# Side chains at the interface of a minibinder and an RsiG-like protein

The starting design is a 74-residue minibinder that rests two helices against its target, an RsiG-like domain-containing protein from Motilibacter.

Target sequence: MTPVTDELPPAAAGLPPVRRGPRPLPDRVPELAHLALGELRAMRTELGDEEGRVSYWRRLVQARADVLRQSRDLPVARLQEVLSSQQVVPGRTAFLTADGSSLLPPLPGLEAVWSAVDPEDEGARSALLATLVEMDEQLSAYRRRLHERIDLATRDLVARYAADPRLCLVALPV

Starting binder sequence: GLTPRERRFKRGFREALRKYKAFRDASAKNPTERSRAILREMESIIEDYIVVMRFFFGEDFAQDMKDLAPRELR

A model of the two together, with the target as the first chain:
């Protein structure tokens, strides 16, 4: 027997909050306690930028894998045209030198996305497809870790501002 | 009406917007790399304010606060 719904969509999902009072203050995140406010904000921004890059690469890998499953291949230029993309950047974690980056799994090399394959060589296509599937799994795990770190940084940010709302005003350069 | 905490956050947010607009207008006639960097930092702080208000007071309240901001910050 299940009592009234736990924390799943509250009855107020379609209504504005009843203004019952604010949520309890979230706890500070101990592993981020050494970061100054500006460092925490910068880390959160860099994690978000990295998540965007990883999400782009996941889409590219998935698109090529889909084409290979149809026993075809598209030139890389056509894939990039479909995905409004810039270009490959070798240092995918270039600005994740903050403490958060030390908890992230390694990224795969992205060379397979550019690999040519003979469309009639079924063995080569199957091997490339298997590689792309593994790359997608690694990128997904990395992206999931990025989301966890972003959430953690956001909770700590909220805790700091809630404890001292004046931090927003004091932080302004003017 | 708004709760006392909501009023406090809204007041702080409006002050931050006022400072942003004053600096933007003051620097507009002679923009520099330094003044642009300051504006980006102020924008980042304003966005943090919105994140905090969304967490505490919900999406509708946060959207109401965003609606107070100049178009370039929405």
């Amino acid at each position: 027997m299940t009592p009234v719904t736990d924390e799943l969509p509250p009855a107020a999902a379609g209504l504005p909050p009843v203004r019952r009072g604010p949520r309890p203050l979230p706890d500070r995140v101990p592993e981020l306690a050494h970061l100054a406010l500006g460092e925490l904000r910068a880390m959160r921004t860099e994690l978000g930028d990295e998540e965007g890059r990883v999400s782009y690469w996941r889409r590219l890998v998935q698109a090529r894998a889909d084409v290979l499953r149809q026993s075809r291949d598209l030139p890389v230029a056509r894939l990039q045209e479909v995905l409004s993309s810039q270009q490959v950047v070798p240092g995918r974690t270039a600005f994740l030198t903050a403490d958060g980056s030390s908890l992230l799994p390694p990224l795969p090399g992205l060379e397979a996305v550019w690999s040519a394959v003979d469309p009639e060589d079924e063995g080569a296509r199957s091997a490339l497809l298997a590689t792309l599937v593994e790359m997608d799994e690694q990128l997904s795990a990395y992206r999931r870790r990025l989301h966890e770190r972003i959430d953690l940084a956001t909770r700590d940010l909220v805790a700091r501002y809630a404890a001292d709302p004046r931090l927003c005003l004091v932080a302004l350069p003017v | 009406g708004l709760t006392p905490r909501e009023r406090r956050f809204k007041r702080g947010f409006r002050e931050a917007l006022r400072k942003y607009k004053a600096f933007r207008d003051a620097s507009a006639k002679n923009p520099t790399e330094r003044s642009r960097a300051i504006l980006r930092e102020m924008e980042s702080i304003i966005e943090d304010y919105i994140v905090v208000m969304r967490f505490f007071f919900g999406e509708d309240f946060a959207q109401d606060m965003k609606d107070l901001a100049p178009r370039e910050l929405r």

Binder helix 1 runs along target Pro165, Leu169, Leu172 and Val174. Helix 2 covers a largely nonpolar surface that includes target Val158, Tyr161 and Cys168, while its Asp48 forms salt bridges with target Arg41 and Arg44.

All the complexes are computer models, and the outcomes drawn from them are predictions rather than measurements.

## Step 1: A16L

Binder Ala16, in helix 1, only grazes target Leu169 and Leu172. What does a leucine do here?

Result: It is predicted to strengthen binding, and A16L joins the running best. Leu16 rests against target Cys168 and Leu172, probably filling nonpolar space that a methyl group leaves open.

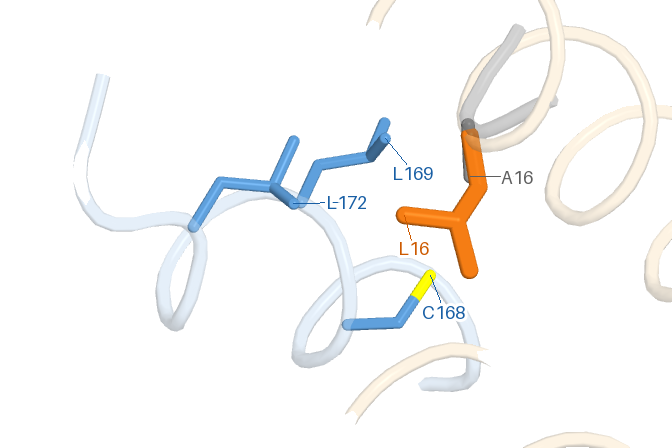
A16L beside target Cys168, Leu169 and Leu172, with the old side chain gray, the new one orange and target residues blue. These views use one predicted model apiece and draw its polar contacts as dashes; the text follows the consensus of the predictions, so the two can differ.

## Step 2: M42I

Binder Met42, in helix 2, lies against target Leu172, Pro173 and Val174. How does isoleucine compare?

Result: The predicted effect is negative, so Met42 stays. Ile42 still meets target Leu172 and Pro173 but misses Val174, suggesting that this loop suits methionine's longer, more flexible chain.

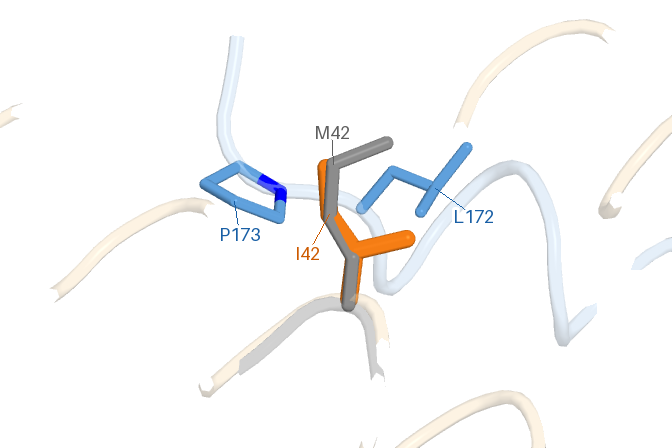
M42I near target Leu172 and Pro173, with the old binder overlaid on the new pose.

## Step 3: F23N

In helix 1, binder Phe23 contacts target Val174. What follows when it becomes asparagine?

Result: The substitution is expected to reduce affinity and is dropped. The model cannot place this variant reliably, so its contacts are unknown. A small polar amide is plausibly a poor replacement for a ring against valine.

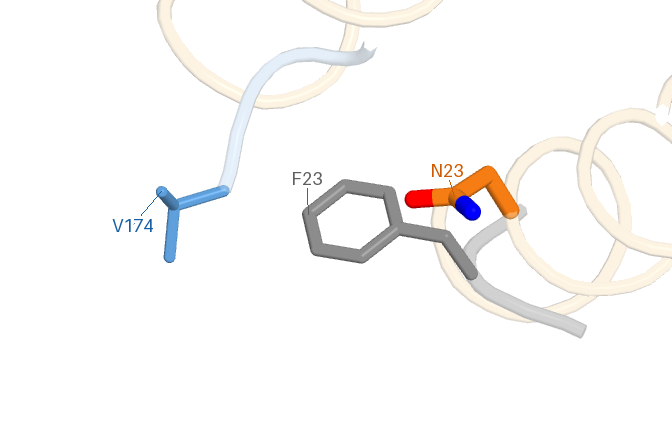
F23N beside target Val174.

## Step 4: Y49V

Binder Tyr49, in helix 2, touches target Tyr161 and Cys168. How does valine fare in its place?

Result: Valine is predicted to be harmful, and Tyr49 remains. The variant's pose is uncertain, but valine may be too short to cover the surface that the ring spans.

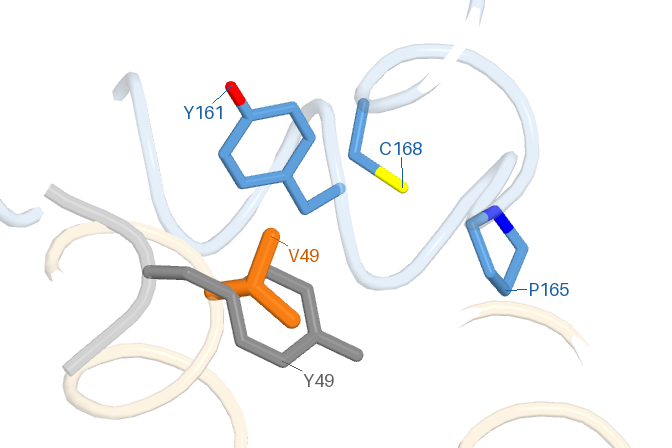
Y49V with target Tyr161, Pro165 and Cys168.

## Step 5: V52K

Binder Val52, in helix 2, sits among target Leu157, Val158 and Tyr161. What is the effect of lysine?

Result: Lysine is predicted to weaken binding greatly, so Val52 is kept. No dependable pose emerges, though a long, charged side chain would probably be costly to bury in this nonpolar patch.

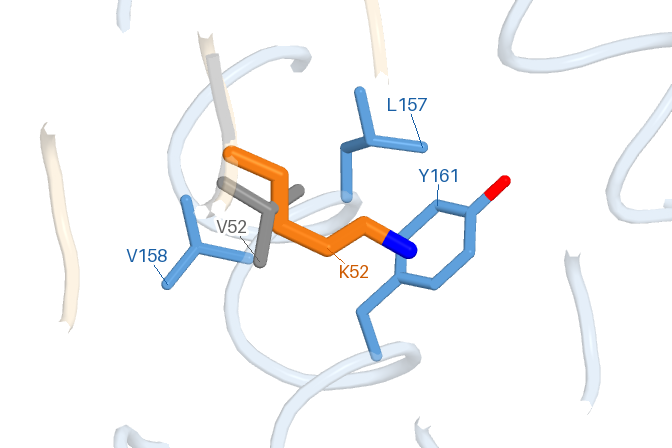
V52K overlaid on the earlier design's pose, with target Leu157, Val158 and Tyr161.

## Step 6: G12I

Binder Gly12, in helix 1, makes only faint contact with target Cys168 and Leu169. What happens with isoleucine?

Result: It is expected to enhance affinity greatly, and the running best now carries G12I and A16L. Ile12 nestles against target Pro165, Arg166 and Leu169, and binder Tyr49 also reaches target Pro165. Added nonpolar burial is the likely reason, and replacing glycine may steady the helix too.

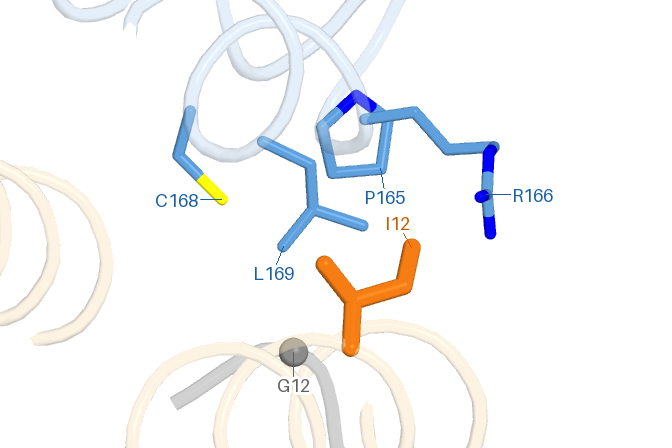
G12I among target Pro165, Arg166, Cys168 and Leu169.

## Step 7: F9E

Binder Phe9, in helix 1, leans on target Pro165. How does the design respond to glutamate here?

Result: The predicted effect is strongly negative, and Phe9 stays. Glu9 still touches target Pro165, but binder Arg8 and Tyr49 lose contact with that proline. A carboxylate seems to disturb the packing that an aromatic ring supports there.

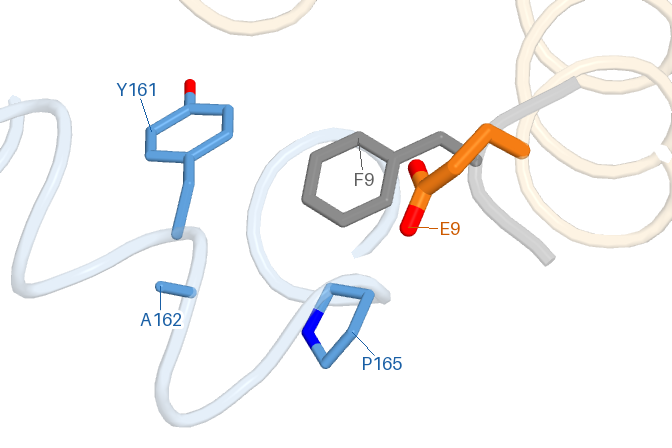
F9E with target Tyr161, Ala162 and Pro165.

## Step 8: I45V

In helix 2, binder Ile45 meets target Arg41, Cys168, Ala171 and Leu172. What does shortening it to valine do?

Result: The substitution is predicted to be harmless, but with no gain the running best keeps Ile45. Val45 reaches the same target residues, so the extra carbon appears dispensable.

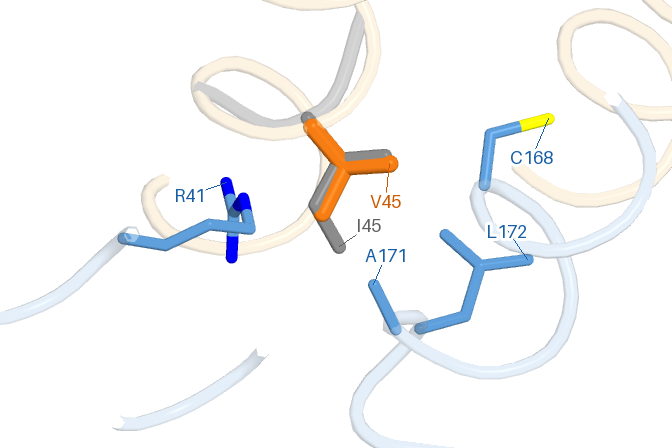
I45V with target Arg41, Cys168, Ala171 and Leu172, the old binder overlaid on the new pose.

## Step 9: F56Y

Binder Phe56, in helix 2, contacts target Pro26 and Ala162 in the running best. What comes of adding a hydroxyl to make tyrosine?

Result: Expected affinity is about the same, and the substitution is not kept. Tyr56 retains those partners and also lies against target Arg23, with a backbone hydrogen bond to it. The added contacts bring no evident benefit.

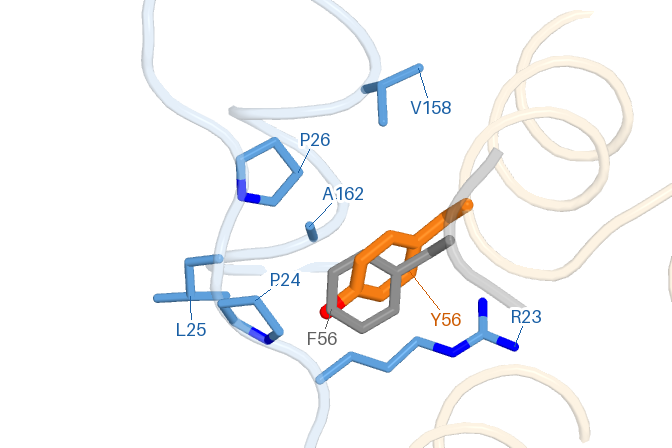
F56Y with target Arg23, Pro24, Leu25, Pro26, Val158 and Ala162.

## Step 10: R5E

Binder Arg5, in helix 1, hydrogen-bonds to the backbone of target Arg23. What if glutamate reverses its charge?

Result: The predicted effect is neutral, so Arg5 remains. Glu5 has no lasting contact with the target, while binder Phe56 gains a backbone-to-backbone hydrogen bond with target Arg23. The original bond may be worth little, or the new one may offset its loss.

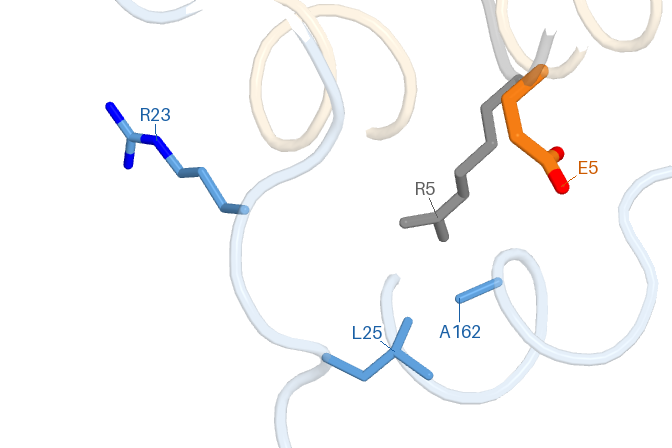
R5E near target Arg23, Leu25 and Ala162.

## Step 11: S44D

Binder Ser44, in helix 2, is hydrogen-bonded to target Arg41. How does aspartate do beside this arginine?

Result: Aspartate is predicted to weaken binding and is set aside. Asp44 only brushes target Arg41, and binder Ile38 and Asp48 lose contact with target Val174 and Leu157, respectively. Serine's hydrogen-bond geometry apparently matters more than an opposite charge, perhaps because binder Asp48 already supplies one.

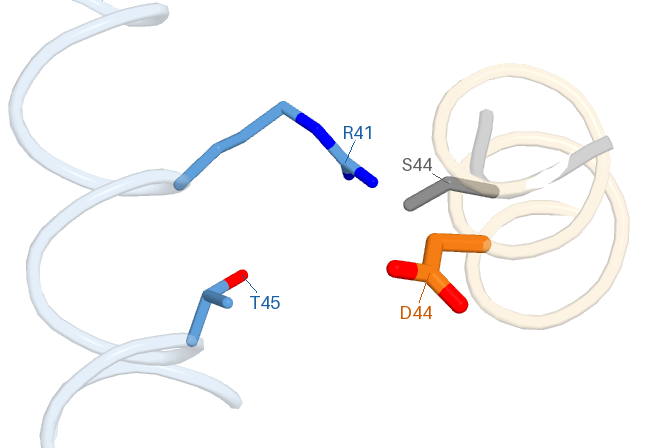
S44D beside target Arg41 and Thr45.

## Step 12: F56L

The ring of binder Phe56 rests on target Pro26 and Ala162. What changes with leucine?

Result: Leucine is predicted to be helpful, and F56L joins G12I and A16L in the running best. Leu56 keeps target Ala162, trades Pro26 for Val158 and makes a backbone hydrogen bond to Arg23. Tyrosine makes such a bond without benefit, so leucine's fit against the target helix is the likelier cause.

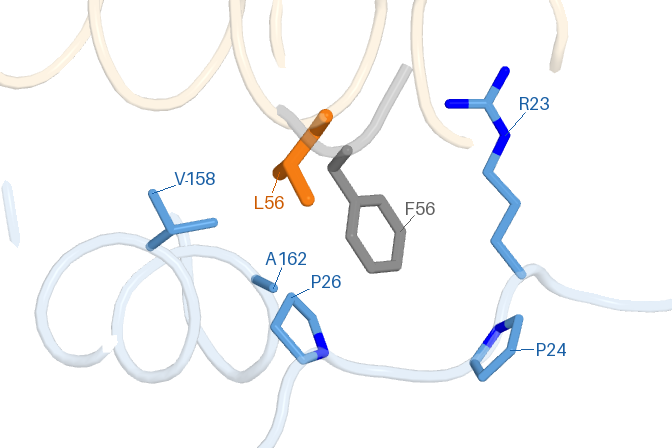
F56L with target Arg23, Pro24, Pro26, Val158 and Ala162.

## Step 13: R5W

Binder Arg5 now only skims target Arg23, Leu25 and Ala162. What does tryptophan do in its place?

Result: Predicted binding hardly changes, and Arg5 stays. Trp5 reaches target Leu15, while binder Leu56 loses its backbone hydrogen bond to target Arg23. These changes may be minor, or they may cancel.

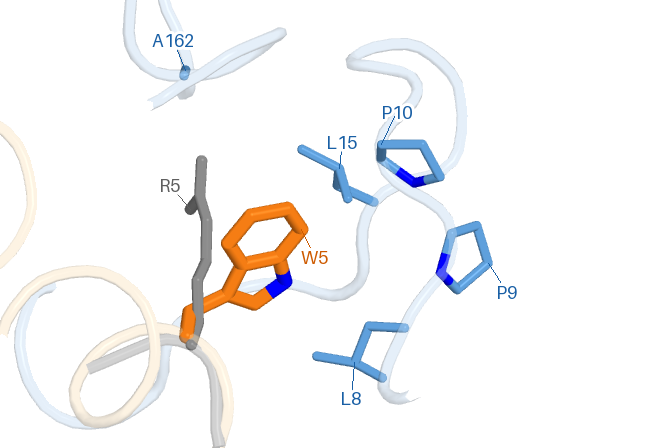
R5W with target Leu8, Pro9, Pro10, Leu15 and Ala162, the old binder overlaid on the new pose.

## Step 14: R5Q

With binder Arg5 still in light contact with target Arg23, Leu25 and Ala162, how does uncharged glutamine compare?

Result: It is expected to leave affinity much as it is, and the running best is unchanged. Gln5 grazes target Leu25 and Ala162, and binder Leu56 again loses its hydrogen bond to target Arg23. Tolerance of glutamate, tryptophan and glutamine suggests that position 5 contributes little.

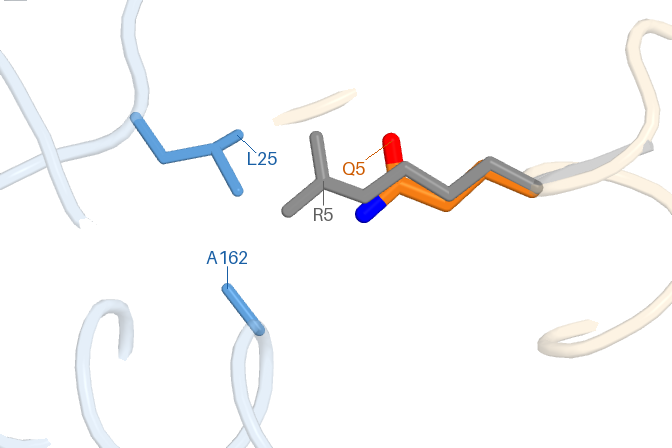
R5Q near target Leu25 and Ala162, the old binder overlaid on the new pose.

## Step 15: F55M

Binder Phe55, in helix 2, lies against target Val158. What is the effect of methionine?

Result: Methionine is predicted to be neither helpful nor harmful, so Phe55 is retained. Met55 also contacts target Val158, which seems to accept a flexible nonpolar partner as readily as a ring.

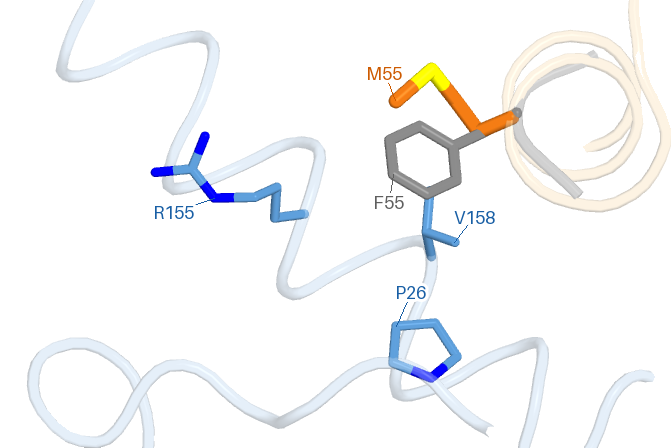
F55M with target Pro26, Arg155 and Val158.

## Step 16: V52D

Binder Val52 still touches target Leu157, Val158 and Tyr161. How does the short, acidic aspartate fare?

Result: It is expected to reduce affinity sharply, and Val52 stays. Asp52 forms a salt bridge with target Arg44 and still meets Val158 and Tyr161, but loses Leu157. Binder Tyr49 also loses target Tyr161 and Pro165. Since lysine fares badly too, this patch probably disfavors either charge, even with a salt bridge available.

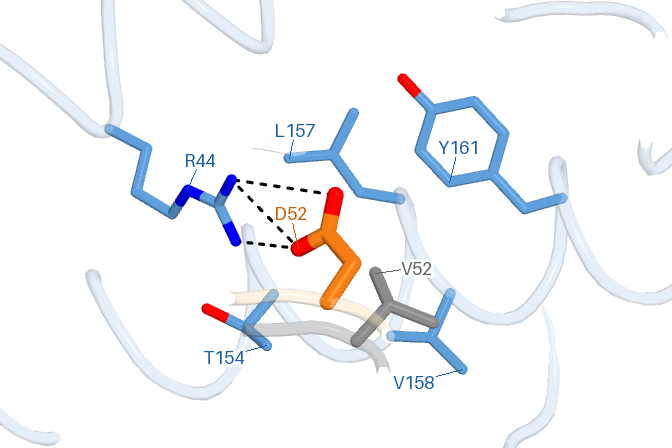
V52D with target Arg44, Thr154, Leu157, Val158 and Tyr161.

## The final design: G12I, A16L and F56L

The best design in the series carries these three substitutions. It is predicted to bind far more strongly than the starting design, and its interface is modeled with confidence.

Final binder sequence: GLTPRERRFKRIFRELLRKYKAFRDASAKNPTERSRAILREMESIIEDYIVVMRFLFGEDFAQDMKDLAPRELR

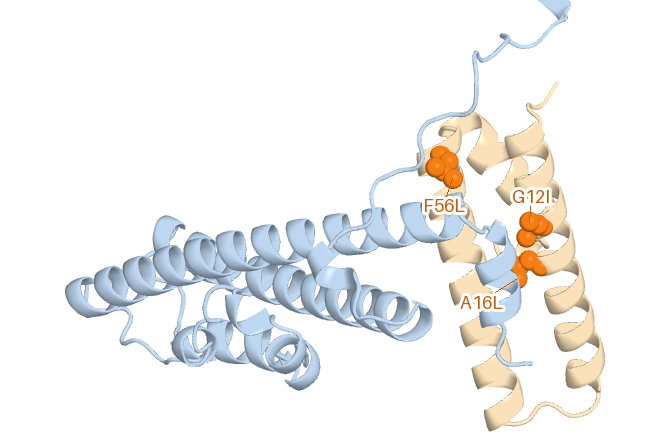
The whole final complex, with the target pale blue, the binder pale orange and the side chains from G12I, A16L and F56L as orange spheres.

## What this target wants from a binder

The predictions favor nonpolar cover over the target surface from Leu157 to Val174. On binder helix 1, that means substantial aliphatic side chains, Ile12 above all and also Leu16, flanked by the rings of Phe9 and Phe23. On helix 2, they favor the long Met42, aromatic Tyr49, compact Val52 and leucine over a ring at position 56.

At the polar edge, they favor binder Ser44 hydrogen-bonded to target Arg41. Binder Asp48 pairs with target Arg41 and Arg44 in the models, though no substitution tests it. There is latitude at binder position 45 for valine, at 55 for methionine and at 5 for quite varied side chains.

The predictions argue most strongly against either charge at binder position 52 and glutamate at 9. They also disfavor aspartate at 44 and the shorter replacements tried at 23, 42 and 49.